# Side-chain swaps in a nanobody against a DUF6894 domain

The target was a DUF6894 domain-containing protein from Microvirga.

Target sequence: MRCYFHLVNSHETIPDDVGIEVTDLTTAKDHALQAIEDIREEAIQLGASWQGWRLDIVDPSGNILLSIPLDPPLHSVGSFWKN

Starting nanobody, numbered sequentially along the chain: QVQLQESGGGSVQAGGSLKLSCAASGRTLSSYSVGWFRQAPGQDREFVATISRRGRTIYADSVKGRFTISRDNAKNTGYLQMNSLKPEDTAVYYCAASKYGRLVFSPKNSYWGQGTQVTVSS

Computed backbone of the complex, before any changes:
């Protein structure tokens, strides 16, 4: 299956126009998590922020198969209210 | 502005080896992820391999174990070592540079070379 990896926030999309042939979504997710780790590490080193960005794994029909945030959660309602 | 030029393509018999180079001019390649892609006539461009700014790699399943991507930032050059070549590897090979990690390449947000032909005969 072919998967595309777009960087997206509320205002813009930085598209992946080539994609990668993968056997399954688990393989696509592993690639995405490795790429996100790179982006996060570079952001720390450069003092940059990807707050509000996510990486979307998309099929050839444009369906979002998985959406992975680039930033860690800054706030959890469950933590605040229950603990 | 970064300009990319591929070299090292050519004709080999199946089982042979080639090493492709991607020379960058202008500013430093060290600010970019580098990718290798290929395209056979009448087919879509295919991902081959990428290497991050820090040297982490992803390979297409079809080339894993046979191809090795590398980079030499001091020489401002990326490389693709291709071993155990098969007729199915015949294509024009393109290098690319992207600011957006090792998975996000496009005509608009990436720099692309002109391509080098690789032909593998049986």

None of these nanobodies was made or assayed, and all structures and effects on binding are predictions.

## R53N/S106M

The R53N/S106M variant was expected to be a much weaker binder than the starting design. In CDR2, R53 had formed a salt bridge with the target's helical E42, which neutral asparagine could not reproduce. In CDR3, the small S106 had rested against target loop residue D17, where methionine might have been too bulky. The variant could not be placed reliably on the target, so both explanations remained inferences.

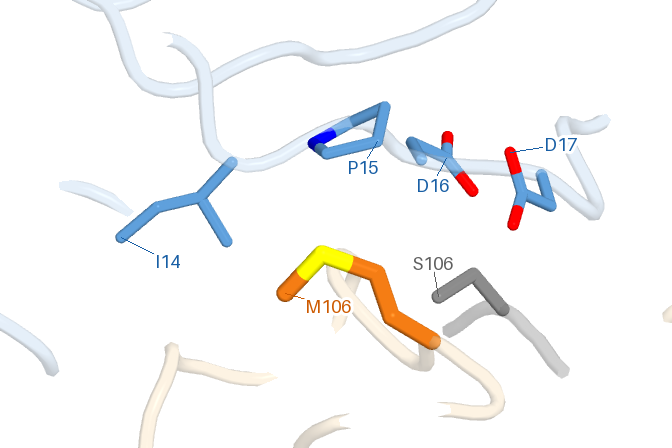
S106M near target residues I14, P15, D16 and D17, with the old side chain in gray, the new one in orange and the target in blue. Only one of the repeated predictions is pictured each time, with dashes for its possible hydrogen bonds; a bond that most other predictions lack is treated as absent in the text.

## Y100F/R102I

With Y100F/R102I in CDR3, the nanobody was predicted to bind more strongly, and it became the best design so far. Y100 had lain against the target's L7, I14 and W50, whereas phenylalanine kept only I14. R102 had formed a salt bridge with target D38 and a hydrogen bond to the backbone of Q34; isoleucine instead packed on A35 of the same helix. The binder's S52 gained a hydrogen bond to D38, and its R56 settled against Q34. A compact hydrophobic residue may have suited the small, nonpolar A35 while leaving its polar neighbours to CDR2.

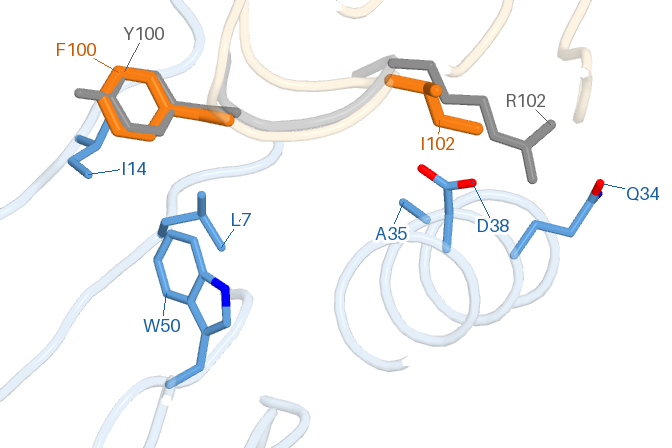
Y100F and R102I with target residues L7, I14, Q34, A35, D38 and W50.

## F105M/S106T

F105M/S106T was expected to make a far weaker binder. Both CDR3 residues had met target D17, F105 through a hydrogen bond between backbones and S106 through packing. Methionine could in principle make the same bond, but losing the ring or adding a branched neighbour may have altered the loop's shape. No dependable complex emerged to distinguish these possibilities.

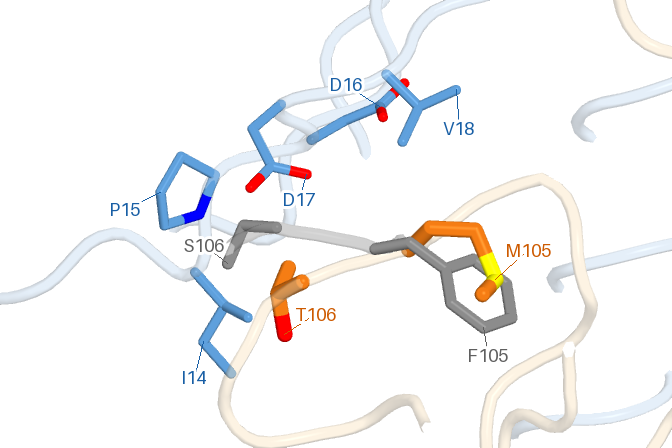
F105M and S106T beside the target segment from I14 to V18.

## T28S/F100Y

Predicted binding stayed about the same after T28S/F100Y, and the variant was not kept. Position 28, in CDR1, had no lasting contact with the target as either residue. Restoring tyrosine at 100 recovered packing on target L7 and W50 alongside I14, while framework W112 lost its contact with target V18.

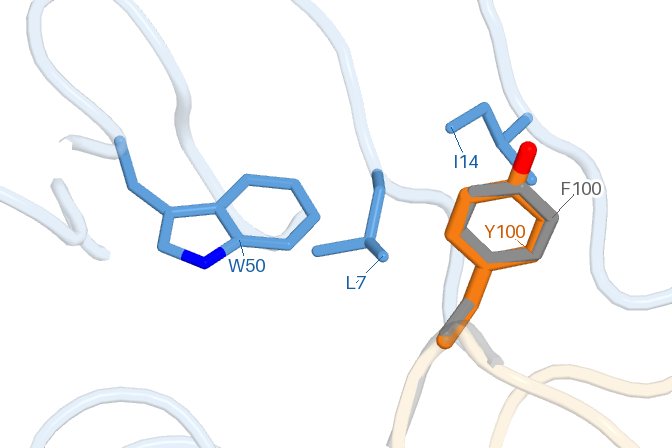
F100Y with target residues L7, I14 and W50.

## T57N/F100Y

T57N/F100Y was likewise expected to be neither a stronger nor a weaker binder, and was set aside. Threonine and asparagine at CDR2 position 57 both only grazed target Q34, and Y100 again reached the target's L7, I14 and W50. The two returns to tyrosine suggested that either ring served at 100, and that the earlier gain had come mainly from R102I.

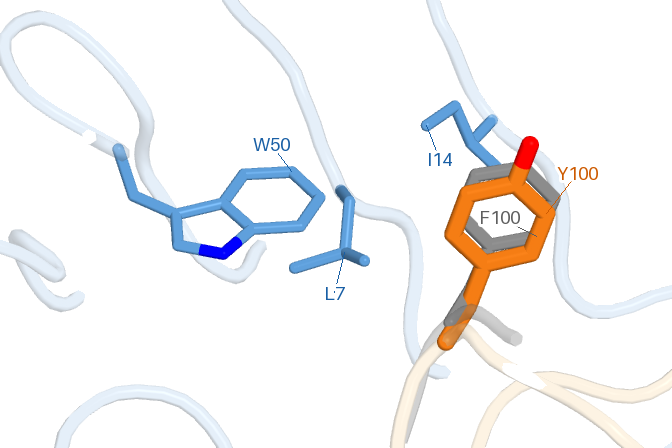
F100Y beside the target's L7, I14 and W50.

## S98K/V104S

A stronger binder was expected from S98K/V104S, which became the best design so far. Neither residue at CDR3 position 98 engaged the target steadily. V104 had packed on target L7, I14 and D16; serine kept D16 and hydrogen-bonded to the backbone of strand residue F5. A small hydroxyl could plausibly satisfy a backbone group that valine could only cover.

Elsewhere, the binder's R56 exchanged a salt bridge with target E37 for a hydrogen bond to Q34, and N109 bonded to the backbone of target P15. The binder's F100 and W112 lost their packing on target I14 and V18, respectively.

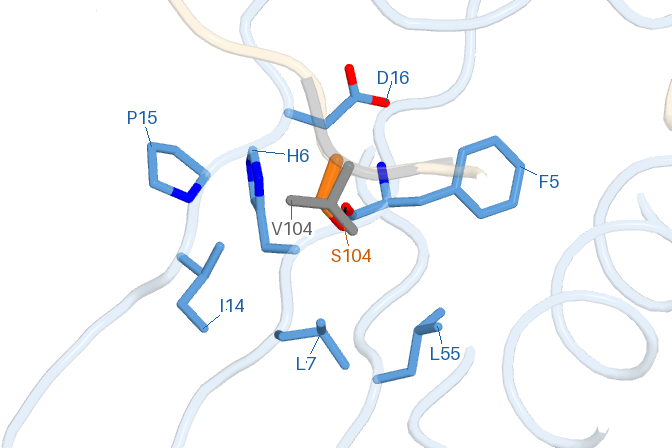
V104S among target residues F5, L7, I14 and D16.

## R56Y/F105L

The R56Y/F105L variant was predicted to bind much more weakly than the best design so far. R56 had tied CDR2 to the target helix, hydrogen-bonding to Q34, lying against E37 and pairing with E41. Tyrosine lacked the charge for that pairing, and leucine removed the ring from the CDR3 residue whose backbone held target D17. Either swap could have explained why no convincing arrangement was found.

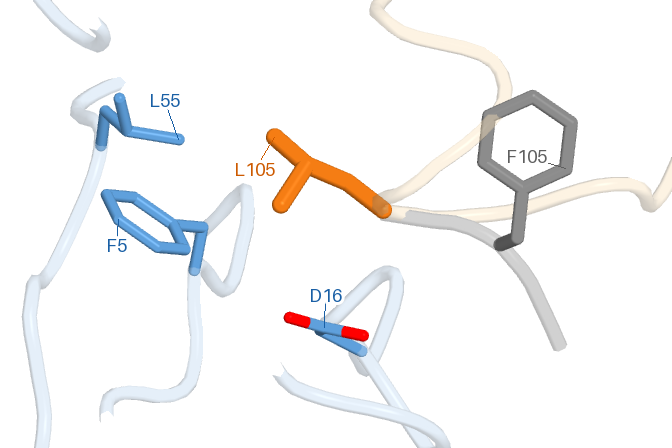
F105L near target residues F5, D16 and L55.

## R54N/G101N

R54N/G101N also gave what was expected to be a far weaker binder. R54 in CDR2 had hydrogen-bonded to target Q45, possibly beyond the reach of asparagine. G101 in CDR3 had just brushed the helix at target D38 and I39, where a side chain might not have fitted. The variant's position on the target was too uncertain to check either idea.

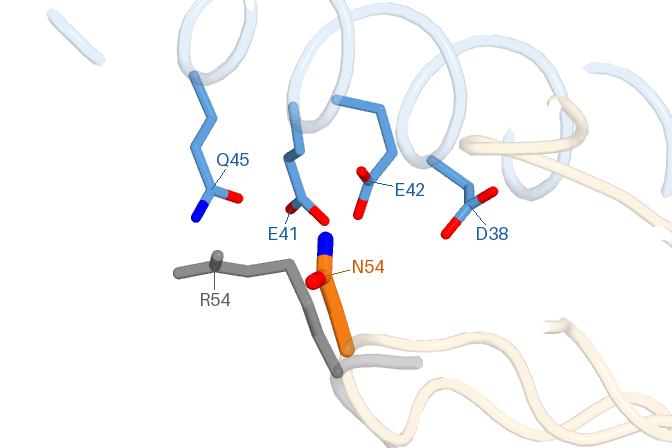
R54N, laid onto the earlier design's pose, with target residues D38, E41, E42 and Q45.

## K99R/S104V

Expected binding weakened sharply with K99R/S104V. K99 in CDR3 had made no steady contact, and arginine only skimmed target E42 and L46. Valine at 104 packed on the target's F5, L7, I14 and D16 but gave up the hydrogen bond to the F5 backbone. Although the backbone of binder F100 gained a bond to target E42, CDR2 loosened: R54 lost its bond to Q45, and R56 and I58 lost their bond and packing, respectively, at Q34. The added nonpolar contact apparently did not repay these losses.

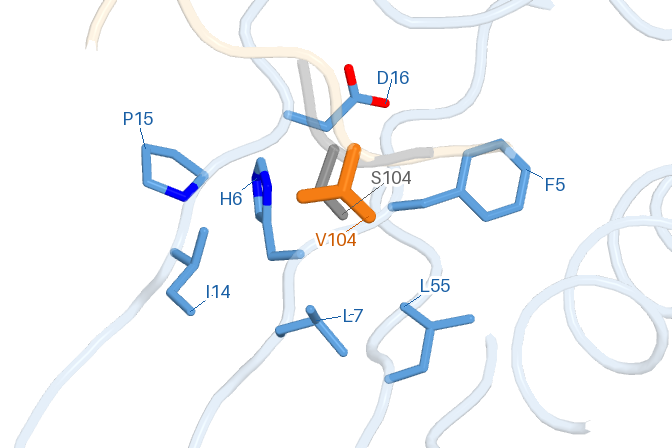
S104V among target residues F5, L7, I14 and D16.

## Y59G/G101N

For Y59G/G101N, the expectation was a much weaker binder. Y59 in CDR2 had touched target H31 only lightly, though glycine could have destabilized the nanobody's own structure. No reliable complex was obtained, as in the previous variant carrying G101N. That recurrence pointed toward a need for glycine beside target D38 and I39, although the swap was never tried alone.

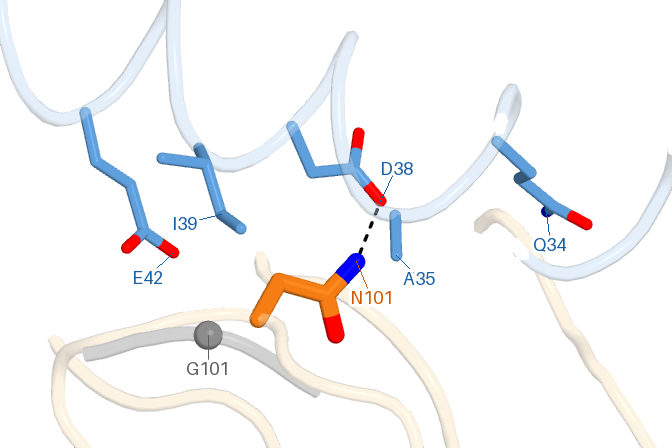
G101N facing target residues Q34, A35, D38, I39 and E42.

## F105L/S106R

F105L/S106R was expected to be a far weaker binder as well. Both original residues had held target D17, and the new pair had no well-defined placement. Arginine might have seemed a natural partner for an aspartate, but any attraction was apparently outweighed by its bulk or by the loss of the neighbouring phenylalanine.

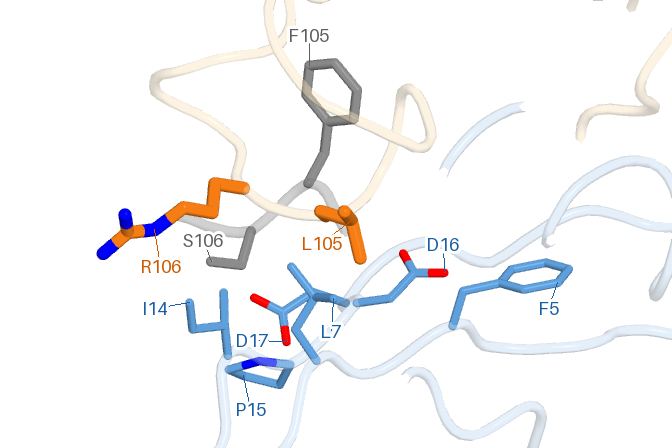
F105L and S106R near target residues F5, I14, P15, D16 and D17.

## S104K/F105R

A large drop in predicted binding followed S104K/F105R. The original residues had hydrogen-bonded to the target backbone at F5 and D17, and the variant found no trustworthy fit. Despite the acidic D16 and D17 in this target loop, long cationic side chains were probably poor substitutes where close approach to the backbone mattered.

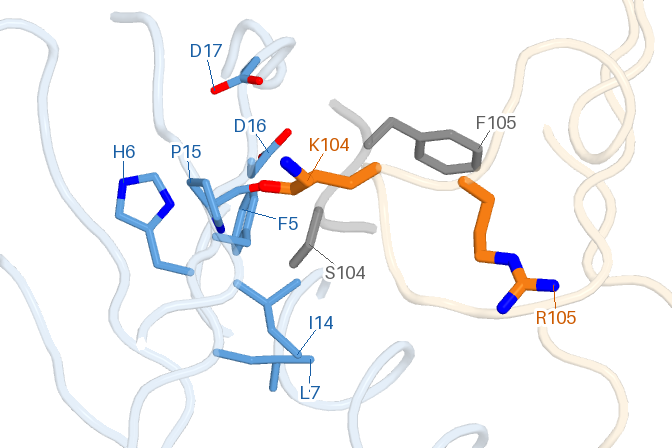
S104K and F105R near target residues F5, L7, I14, D16 and D17.

## R56G/L103Y

The nanobody carrying R56G/L103Y was expected to bind far more weakly. Glycine removed the side chain that had engaged target Q34, E37 and E41. L103 in CDR3 had sat between the target's strand residue F5 and helical H31 and A35, a space that may have been too tight for tyrosine. Without a credible complex, the two effects could not be separated.

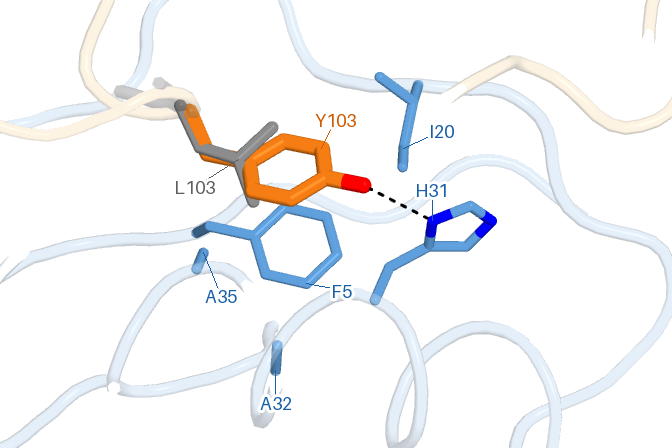
L103Y among target residues F5, I20, H31, A32 and A35.

## R53V/R54H

R53V/R54H in CDR2 was predicted to yield a much weaker binder. Valine hardly reached target E42, with which R53 had formed a salt bridge, and histidine packed on E41 in place of R54's hydrogen bond to Q45. The binder's R56 gained a salt bridge with target D38 but lost its bond to Q34. Removing both arginines probably left this acidic helix face poorly matched in charge and reach.

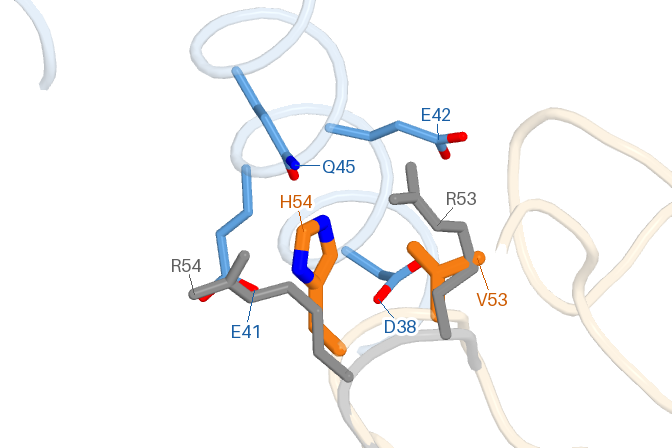
R53V and R54H opposite target residues D38, E41, E42 and Q45.

## S31R/S104V

S31R/S104V was expected to be a much weaker binder than the best design so far. CDR1 position 31 made no steady contact before or after. Valine again traded the bond to the target's F5 backbone for packing on L7 and I14. Binder L103 gained contact with target I20, but R56 and N109 lost their bonds to target Q34 and P15. This second reversal supported serine as the source of the S98K/V104S gain.

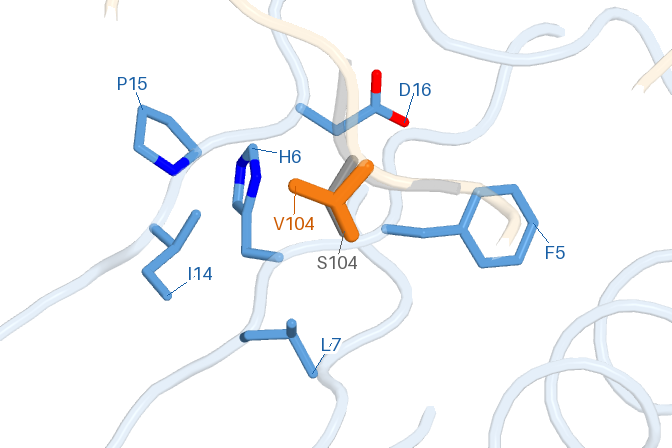
S104V beside target residues F5, L7, I14 and D16.

## S31R/P107E

S31R/P107E was expected to be a stronger binder and was carried forward. R31 still had no steady contact, and its presence here suggested that valine had caused the preceding loss. In CDR3, P107 had packed on target D17, whereas E107 hydrogen-bonded to it through its backbone, and the adjacent S106 gained packing on target P15. Glutamate was an unlikely partner for aspartate, so any benefit may have come from replacing proline, which lacks a backbone NH.

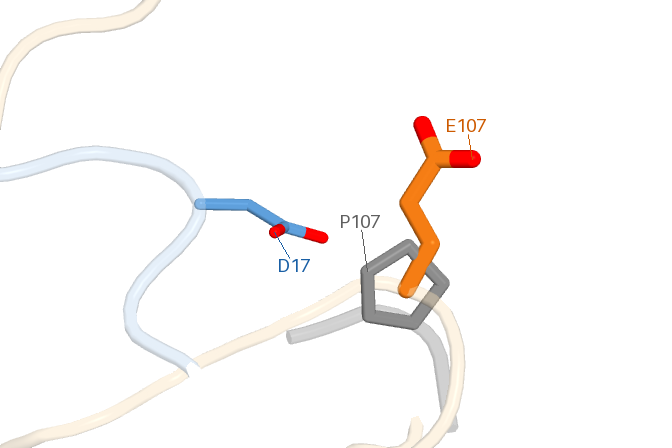
P107E beside target residue D17.

## The resulting design and the target's preferences

The best design overall carried S31R/S98K/Y100F/R102I/V104S/P107E. It had a confidently modelled interface and was expected to be a far stronger binder than the start.

Final sequence: QVQLQESGGGSVQAGGSLKLSCAASGRTLSRYSVGWFRQAPGQDREFVATISRRGRTIYADSVKGRFTISRDNAKNTGYLQMNSLKPEDTAVYYCAAKKFGILSFSEKNSYWGQGTQVTVSS

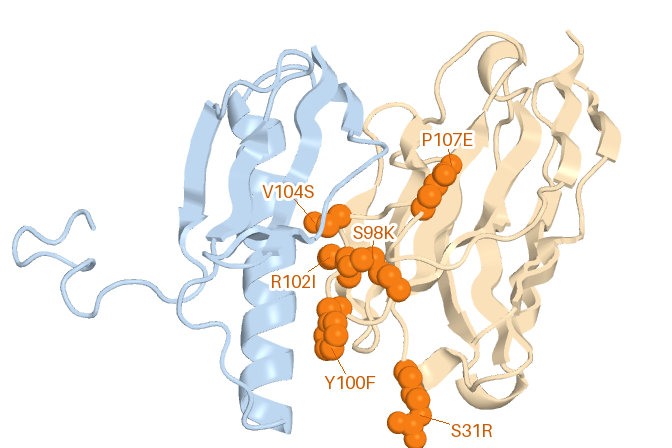
The whole final complex, with the target in pale blue, the binder in pale orange and the side chains that differ from the start as orange spheres.

Along the target's acidic helix face, the predictions favored long, positive CDR2 side chains: R53 for E42, R54 for E41 and Q45, and R56 for E41 and Q34. The binder's small, polar S52 bonded to D38. Beside target A35 they favored the aliphatic I102 and L103, the latter also reaching F5 and H31, with glycine at binder position 101 and either phenylalanine or tyrosine at 100. Framework F37, R45 and F47 covered target V18 and I20.

At the target's F5 and its P15 to D17 loop, the predictions favored hydrogen bonds involving the backbone, made by the binder's S104, F105 and E107, with a small S106 packed alongside. They disfavored valine at 104, long cationic residues at 104 to 106, replacement of F105 or the CDR2 arginines, and added bulk at 101 or 103. Because the swaps came in pairs, these preferences were firmest where the evidence recurred, above all for serine at 104.